Researcher: The target is the ribonuclease VapC: MILDTSFLIDTLRGEETVEEAVRTVDERGTAQVSSITVMELWEGIHLADSSDHERTVVENLLTDVRELPFDRECATTAGAINATLQRDGAPIEDANVMIAATALVHDVPIVTNNVAHFDRIDDLEILTY

The starting nanobody, numbered sequentially along its chain: EVQLVESGGGVVQPGGSLRLSCAASGFDVKDSHMEWVRQAPGKGPEWVSSIIPLTGRPLYADSVKGRFTISRDNSKNTLYLQMNSLRPEDTALYYCARGLPSDLFDSEPGFVYSSQGTLVTVSS

Folding the sequences together gives this model.
């Protein structure tokens, strides 16, 4: 399963709404992230001027989960998705398109609470929380 | 009705050991980011140790590495801090907490619940 950025943040913040999804991730298989999520977490650390404590927690989390790289196949898939969404008048943020493309290329579900945006993408399996 | 109740504090000589307990209700400790934090007299809060829920990885502040061990007993829904080789500078009020207090992504903060605290005094 690929974990979106907001799921990881909600998990670290202790949001009650993530508890069942955390259990499901533990039961079903290896937690994975897109390279785009790594970029977003690092951006957040730098913008917030995060403490050594916060940085250490995020760094160790990212070390322990498998990263799925955003390669050429992901890029061409994301381009096709983005074009379709734009033609349909239903664009979503580029980072979300890129994460969704990574999930499709690797044939894995996405764990997210942003159903409204990801549901616009055909063939994407969504595990919501 | 999230509750965190800690126990196990007290007075101990340098080099001694204590085990703190934090019993949780209203959520499962295995599914949450859990921390121990301490506050020495006249100082601000200092992070001591964490367990990351997705990986189960324990993390420690440099000041306590090798001396303190964080753990949990999921059957009792309880978080522990084993403190060995205690020093006078470990004297503080110790809390357990759920959640990482963080400014990451300027999102709405989740509920960060902390216990009342248990006093640990290390002195001769």
């Amino acid at each position: 399963m690929i974990l979106d950025t907001s799921f990881l943040i909600d998990t670290l913040r202790g949001e009650e709404t993530v508890e069942e999804a955390v259990r499901t991730v533990d039961e079903r298989g290896t937690a994975q992230v897109s390279s785009i999520t790594v970029m977003e977490l690092w951006e957040g650390i730098h913008l917030a001027d995060s403490s050594d404590h916060e940085r250490t927690v995020v760094e160790n989390l990212l070390t322990d989960v498998r990263e799925l790289p955003f390669d050429r196949e992901c890029a061409t898939t994301a381009g096709a998705i983005n074009a379709t969404l734009q033609r349909d008048g239903a664009p979503i943020e580029d980072a979300n398109v890129m994460i969704a493309a990574t999930a499709l290329v690797h044939d894995v579900p996405i764990v997210t609470n942003n159903v409204a945006h990801f549901d616009r993408i055909d063939d994407l399996e969504i595990l919501t929380y | 009705e999230v509750q965190l109740v800690e126990s196990g504090g007290g007075v101990v000589q340098p080099g001694g050991s204590l085990r703190l307990s934090c019993a949780a209700s209203g959520f499962d400790v295995k599914d949450s980011h859990m921390e121990w934090v301490r506050q020495a007299p006249g100082k601000g809060p200092e992070w001591v140790s964490s367990i990351i829920p997705l990986t189960g990885r324990p993390l420690y502040a440099d000041s306590v590495k090798g001396r303190f061990t964080i753990s949990r007993d999921n059957s009792k829904n309880t978080l522990y801090l084993q403190m060995n080789s205690l020093r006078p500078e470990d004297t503080a009020l110790y809390y357990c907490a759920r959640g990482l207090p963080s400014d990451l992504f300027d999102s709405e903060p989740g509920f960060v619940y902390s216990s009342q605290g248990t006093l640990v005094t290390v002195s001769s």

Modeller: Every structure and effect on binding described here is computed rather than measured.

Researcher: What does Gly99Glu do, in the binder's CDR3 loop?

Modeller: It is predicted to impair binding severely. Gly99 lightly touches target Leu12, Arg13 and Gly14, and with glutamate no reliable binding arrangement emerges. There is probably little room for a side chain. The starting design remains our template, the best so far.

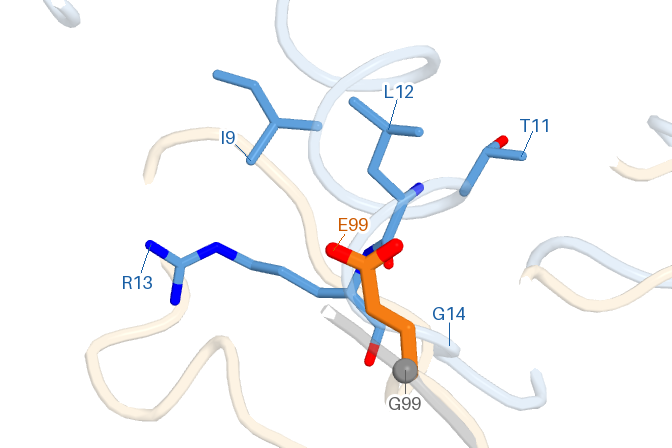
Gly99Glu laid onto the earlier pose near target Leu12, Arg13 and Gly14, with the old residue gray, the new orange and the target blue. In every panel, a dashed line is a polar contact in that particular model; the text goes by what most predictions agree on, which may be fewer bonds.

Researcher: And its neighbour, Arg98Ser?

Modeller: Computed binding goes down. Arg98 hydrogen-bonds to the target's Gly14 backbone and forms salt bridges with Glu16 and Glu19. The variant's placement is uncertain, but serine may be too short to reach this patch.

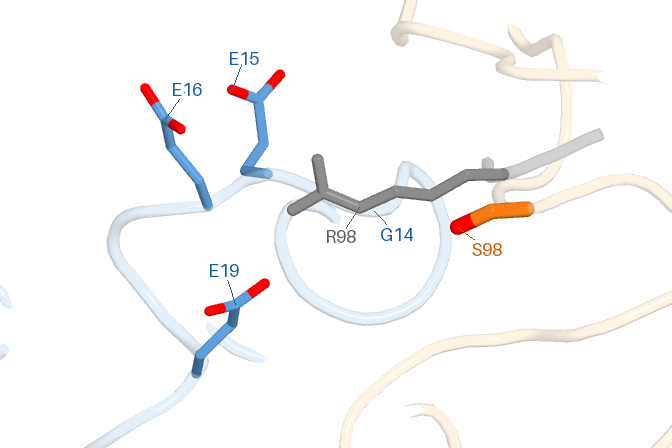
Arg98Ser beside target Gly14, Glu16 and Glu19.

Researcher: How about His33Leu, in CDR1?

Modeller: It ranks about the same. Both side chains rest against target Leu12 and Val57, suggesting that histidine's polar atoms are dispensable. Ties are not carried forward, so the template stands.

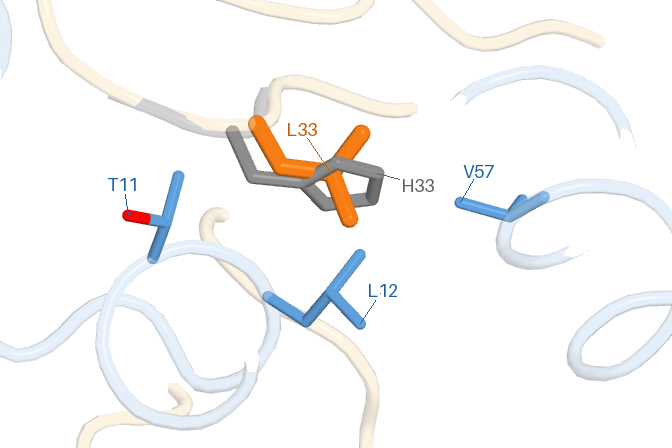
His33Leu with target Leu12 and Val57.

Researcher: What happens with Ser107Ala, in CDR3?

Modeller: It is predicted to be harmless. A faint contact with target Arg13 becomes a backbone hydrogen bond, while binder Arg57 loses its hydrogen bond to target Asn60. The two changes may cancel.

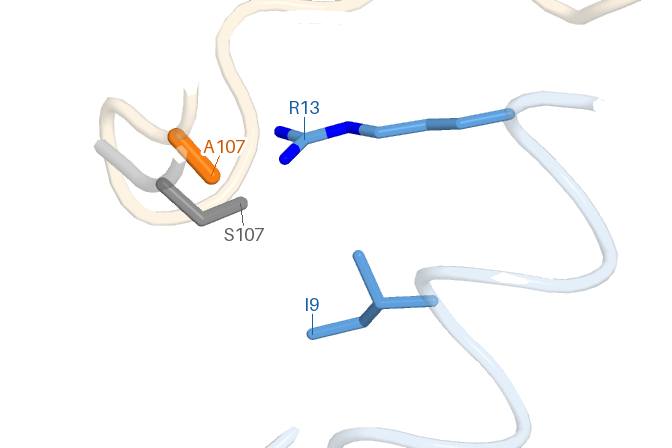
Ser107Ala near target Ile9 and Arg13.

Researcher: And Asp31Gly, in CDR1?

Modeller: Computed binding holds steady. Aspartate lies against target Glu19 and pairs with Arg23, but sits near the similarly charged Asp26. Glycine only grazes Val22. New links may compensate: binder Lys30 forms a salt bridge with target Asp26, and binder Thr55 hydrogen-bonds to target Asp64.

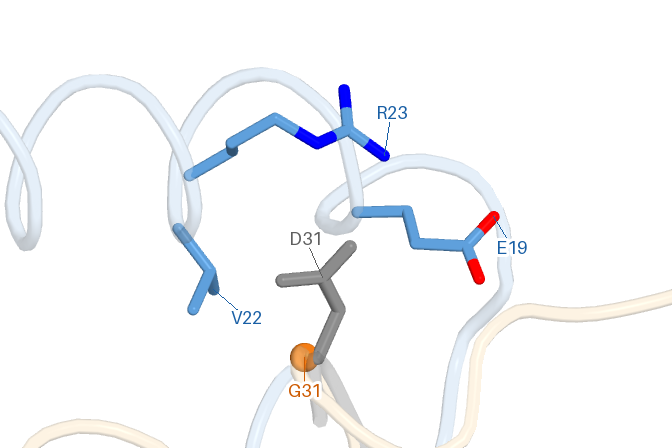
Asp31Gly facing target Glu19, Val22 and Arg23.

Researcher: What about Pro53Tyr, in CDR2?

Modeller: The modelled interface deteriorates sharply. Proline just brushes target Thr11 and Asp26, and the tyrosine variant cannot be placed reliably. The large ring may not fit, or the loop may depend on proline's rigidity.

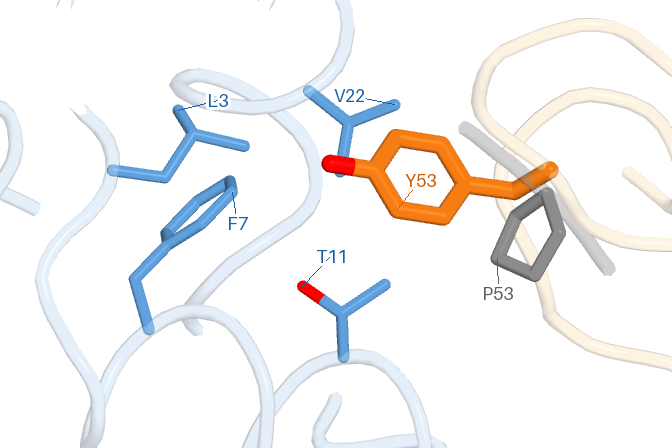
Pro53Tyr among target Phe7, Thr11 and Val22.

Researcher: How does Phe105Trp fare, in CDR3?

Modeller: It ranks level with the template. Phenylalanine nestles among target Thr5, Ile9, Glu40, Leu41 and Gly44; tryptophan keeps Ile9, Leu41 and Gly44. Among other shifts, binder Arg98 settles against target Gly14 but loses its Glu19 salt bridge. The larger ring seems tolerated without adding anything.

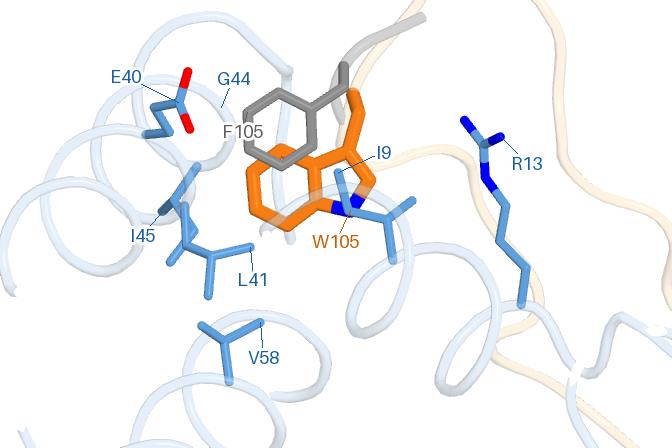
Phe105Trp with target Ile9, Leu41 and Gly44.

Researcher: And the pair Gly99Ala/Phe105Tyr?

Modeller: Computed binding goes down steeply. No dependable complex shows what becomes of the contacts around target Leu12 and Leu41. A methyl group might crowd position 99, or tyrosine's hydroxyl might suit the largely nonpolar pocket poorly; this round cannot separate them.

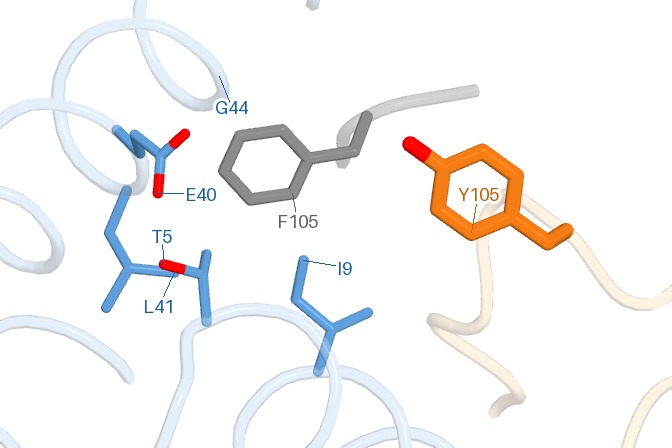
Phe105Tyr laid onto the earlier pose among target Thr5, Ile9, Glu40 and Leu41.

Researcher: What of Gly99Met/Phe111Leu, both in CDR3?

Modeller: That ranks far lower. Both original residues skim target Arg13, and the variant has no trustworthy placement. Losing glycine is again a suspect, although Phe111Leu may contribute.

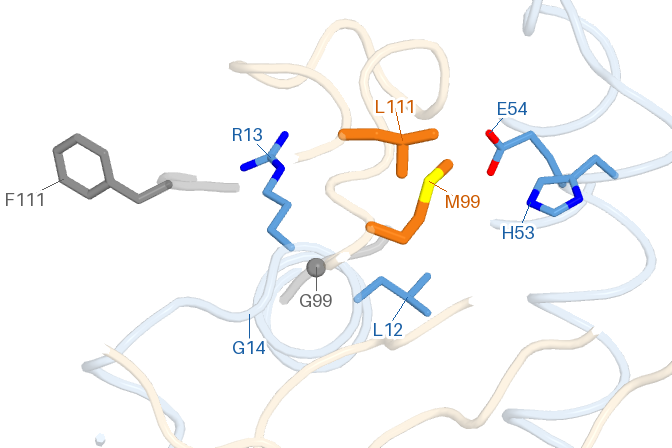
Gly99Met/Phe111Leu near target Leu12, Arg13 and Gly14.

Researcher: Back in CDR1, what does His33Phe do?

Modeller: It is predicted to improve binding and joins the template. The target partners remain Leu12 and Val57, while binder Arg57 loses its hydrogen bond to target Asn60, so the contacts alone don't explain the gain. Since leucine only matched histidine, this patch may prefer a side chain that is both flat and nonpolar.

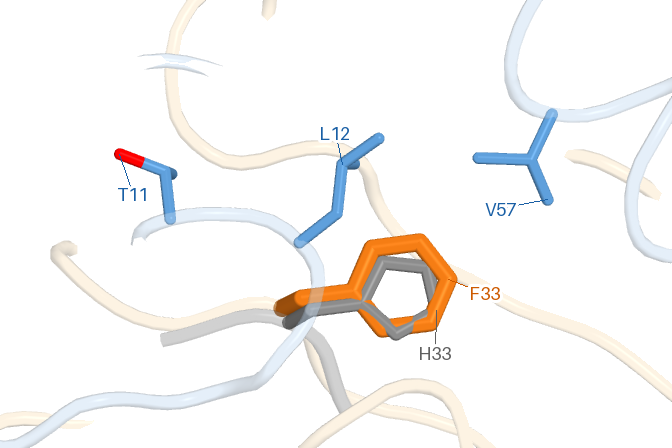
His33Phe beside target Leu12 and Val57.

Researcher: And Asp28Thr, earlier in that loop?

Modeller: The modelled interface improves, making this the template. A salt bridge to target Arg23 gives way to light contact with Glu19 and Arg23. Meanwhile binder Pro53 meets target Thr11, binder Arg98 leans on target Gly14, and binder Phe111 gains a backbone hydrogen bond with target Arg13. Shedding negative charge near an acidic surface may let the binder sit better.

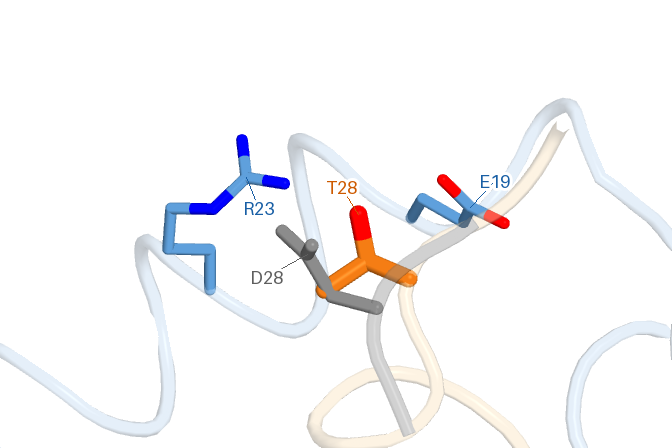
Asp28Thr with target Glu19 and Arg23.

Researcher: What comes of Leu54Asn/Phe111Tyr?

Modeller: It is predicted to be very harmful. Leu54, in CDR2, fills a patch of target Phe7, Thr11, Val22 and Val25, while Phe111 supplies that backbone bond. The variant's arrangement is unresolved. Polar asparagine plausibly suits the greasy patch badly, but neither replacement is tested alone.

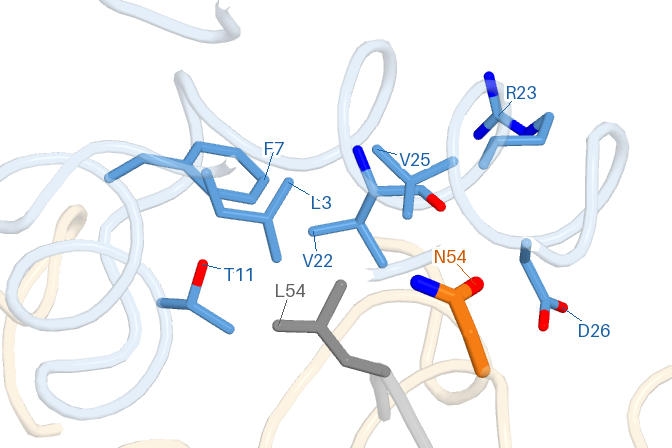
Leu54Asn laid onto the earlier pose near target Phe7, Thr11, Val22 and Val25.

Researcher: And Gly110Ser, in CDR3?

Modeller: Computed binding is essentially unchanged. Serine keeps glycine's glancing contacts with target Arg13 and Glu15 and adds Gly14. Binder Phe111 loses its backbone bond to target Arg13, which suggests that bond is not essential.

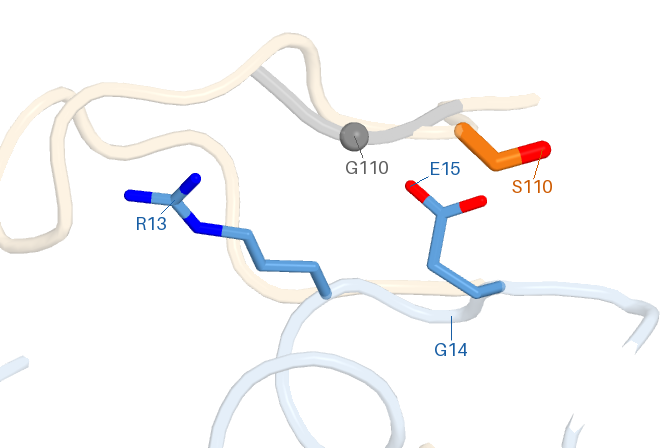
Gly110Ser near target Arg13, Gly14 and Glu15, with the old binder laid onto the new pose.

Researcher: How about Ser50Met, at the foot of CDR2?

Modeller: It ranks lower. Serine scarcely reaches target His53, whereas methionine presses on target Val57, and binder Leu59 loses its own contact there. Methionine may displace a useful neighbour, a cost apparently not repaid by new hydrogen bonds to target Asn60 and Asp64.

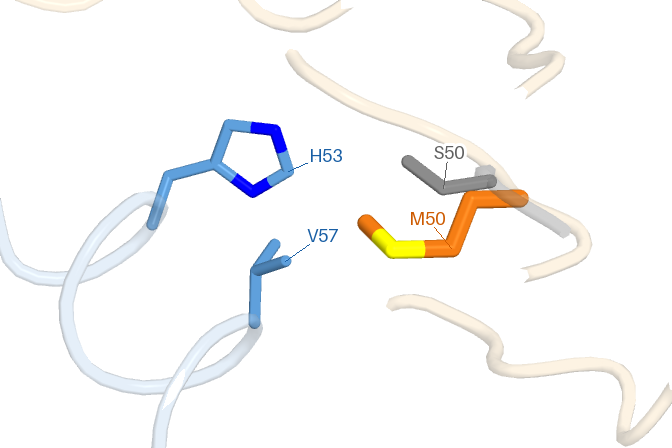
Ser50Met beside target His53 and Val57.

Researcher: What does Gly99Asn do on this template?

Modeller: It is predicted to impair binding greatly. Asparagine brushes target Leu12, Arg13 and Gly14 just as glycine does. However, binder Arg98 stops leaning on Gly14 and binder Phe111 loses its bond to Arg13. Those losses hardly explain so large a drop; the loop may need glycine's small size or backbone freedom.

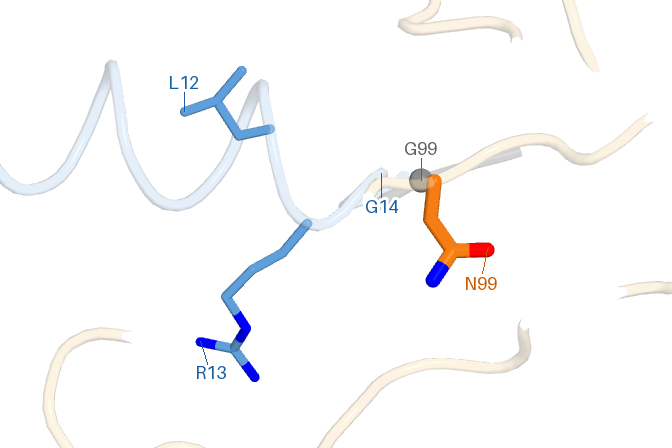
Gly99Asn with target Leu12, Arg13 and Gly14.

Researcher: And Asp31Tyr/Asp103Arg, spanning CDR1 and CDR3?

Modeller: Computed binding goes up, and both enter the template. Tyr31 gives up the salt bridge to target Arg23 but lies across Glu19, Val22, Arg23 and now Asp26. Arg103 stays peripheral, adding target Arg13 to faint contacts with Ala48 and Glu54. Binder Thr28 also gains a hydrogen bond to target Glu19. Broader packing and less negative charge could both help, so neither replacement gets sole credit.

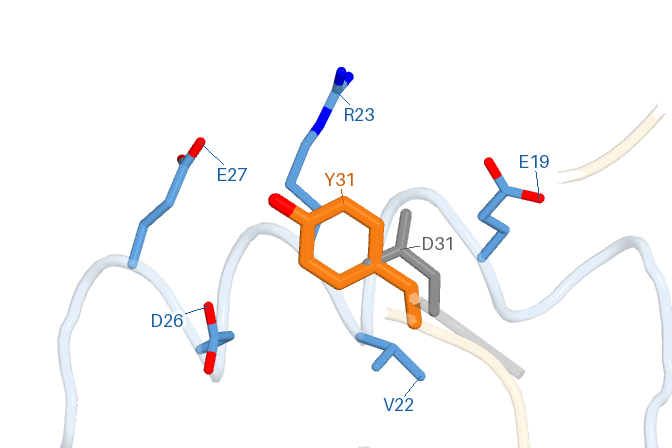
Asp31Tyr facing target Glu19, Val22, Arg23 and Asp26.

Researcher: What about Arg98Gln/Tyr113Met, at the two ends of CDR3?

Modeller: The pair is predicted to be harmless, and the template stays. Glutamine loses the salt bridge to target Glu16 but keeps the hydrogen bond to the Gly14 backbone. Position 113 has no lasting target contact either way. Set beside Arg98Ser, this suggests that reach and hydrogen bonding matter more than charge.

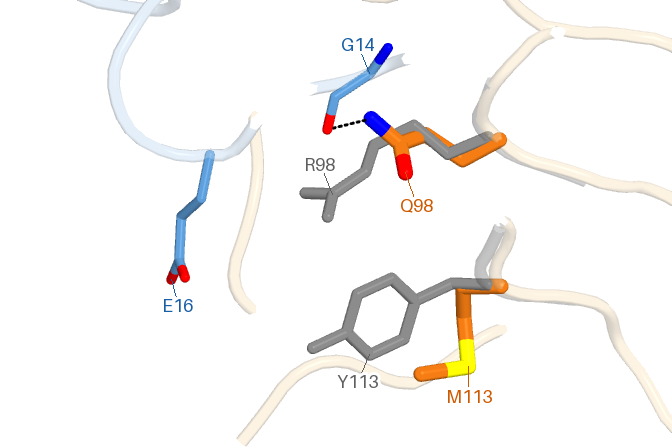
Arg98Gln/Tyr113Met with target Gly14 and Glu16.

Researcher: And Lys30Thr/Tyr31Pro, in CDR1?

Modeller: The modelled interface deteriorates badly. Threonine forfeits lysine's salt bridge with target Asp26, and proline retains only Val22 of tyrosine's partners. Farther away, binder Leu54 parts from target Phe7, and binder Leu100 from target His53. Proline may also distort the loop, though the blame cannot be divided.

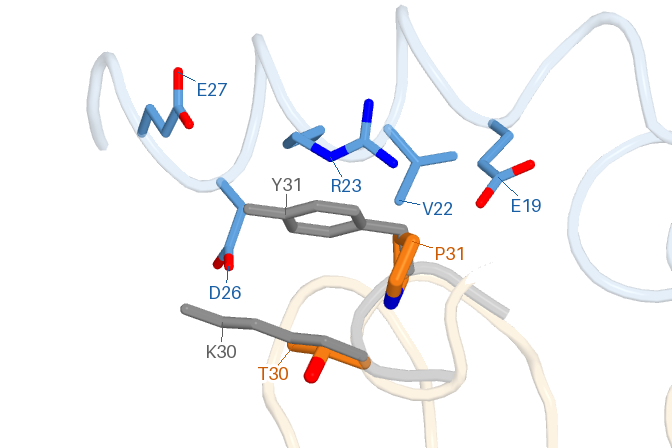
Lys30Thr/Tyr31Pro near target Glu19, Val22, Arg23 and Asp26.

Researcher: Which design ranks highest overall?

Modeller: The one carrying Asp28Thr/Asp31Tyr/His33Phe/Asp103Arg, which ranks far above the start and has a confidently predicted interface: EVQLVESGGGVVQPGGSLRLSCAASGFTVKYSFMEWVRQAPGKGPEWVSSIIPLTGRPLYADSVKGRFTISRDNSKNTLYLQMNSLRPEDTALYYCARGLPSRLFDSEPGFVYSSQGTLVTVSS

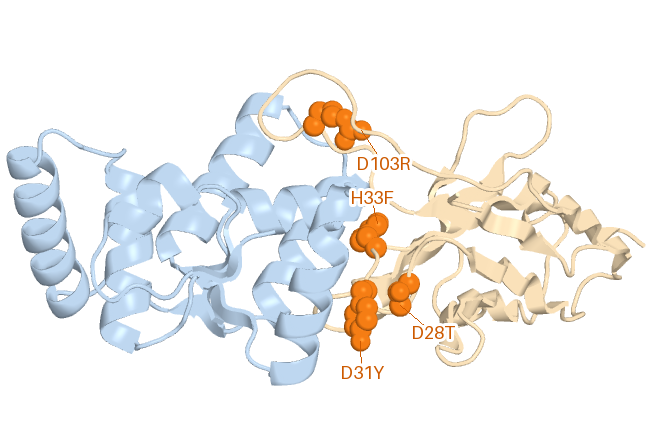
The whole final complex, with the target pale blue, the binder pale orange and side chains that differ from the start as orange spheres.

Researcher: So what does this target want from a binder?

Modeller: The predictions favor a nonpolar core: binder Phe33 and Leu100 against target Leu12 and Val57, binder Leu54 in the patch around target Phe7, and phenylalanine or tryptophan at 105 near target Ile9 and Leu41. Binder Glu35 and Trp47 hydrogen-bond to target His53, and binder Arg57 pairs with target Asp64, though these positions, like 100, go untested.

Along the target helix from Glu19 to Asp26, the favored combination is neutral Thr28, positive Lys30 and broad Tyr31, the last introduced together with Arg103. Position 98 appears to need a long hydrogen-bond donor that reaches the target's Gly14 backbone.

Above all, the predictions favor keeping glycine at 99. They also argue against tyrosine at 53, methionine at 50 and serine at 98, and, less certainly because the evidence comes from paired replacements, against asparagine at 54 and proline at 31.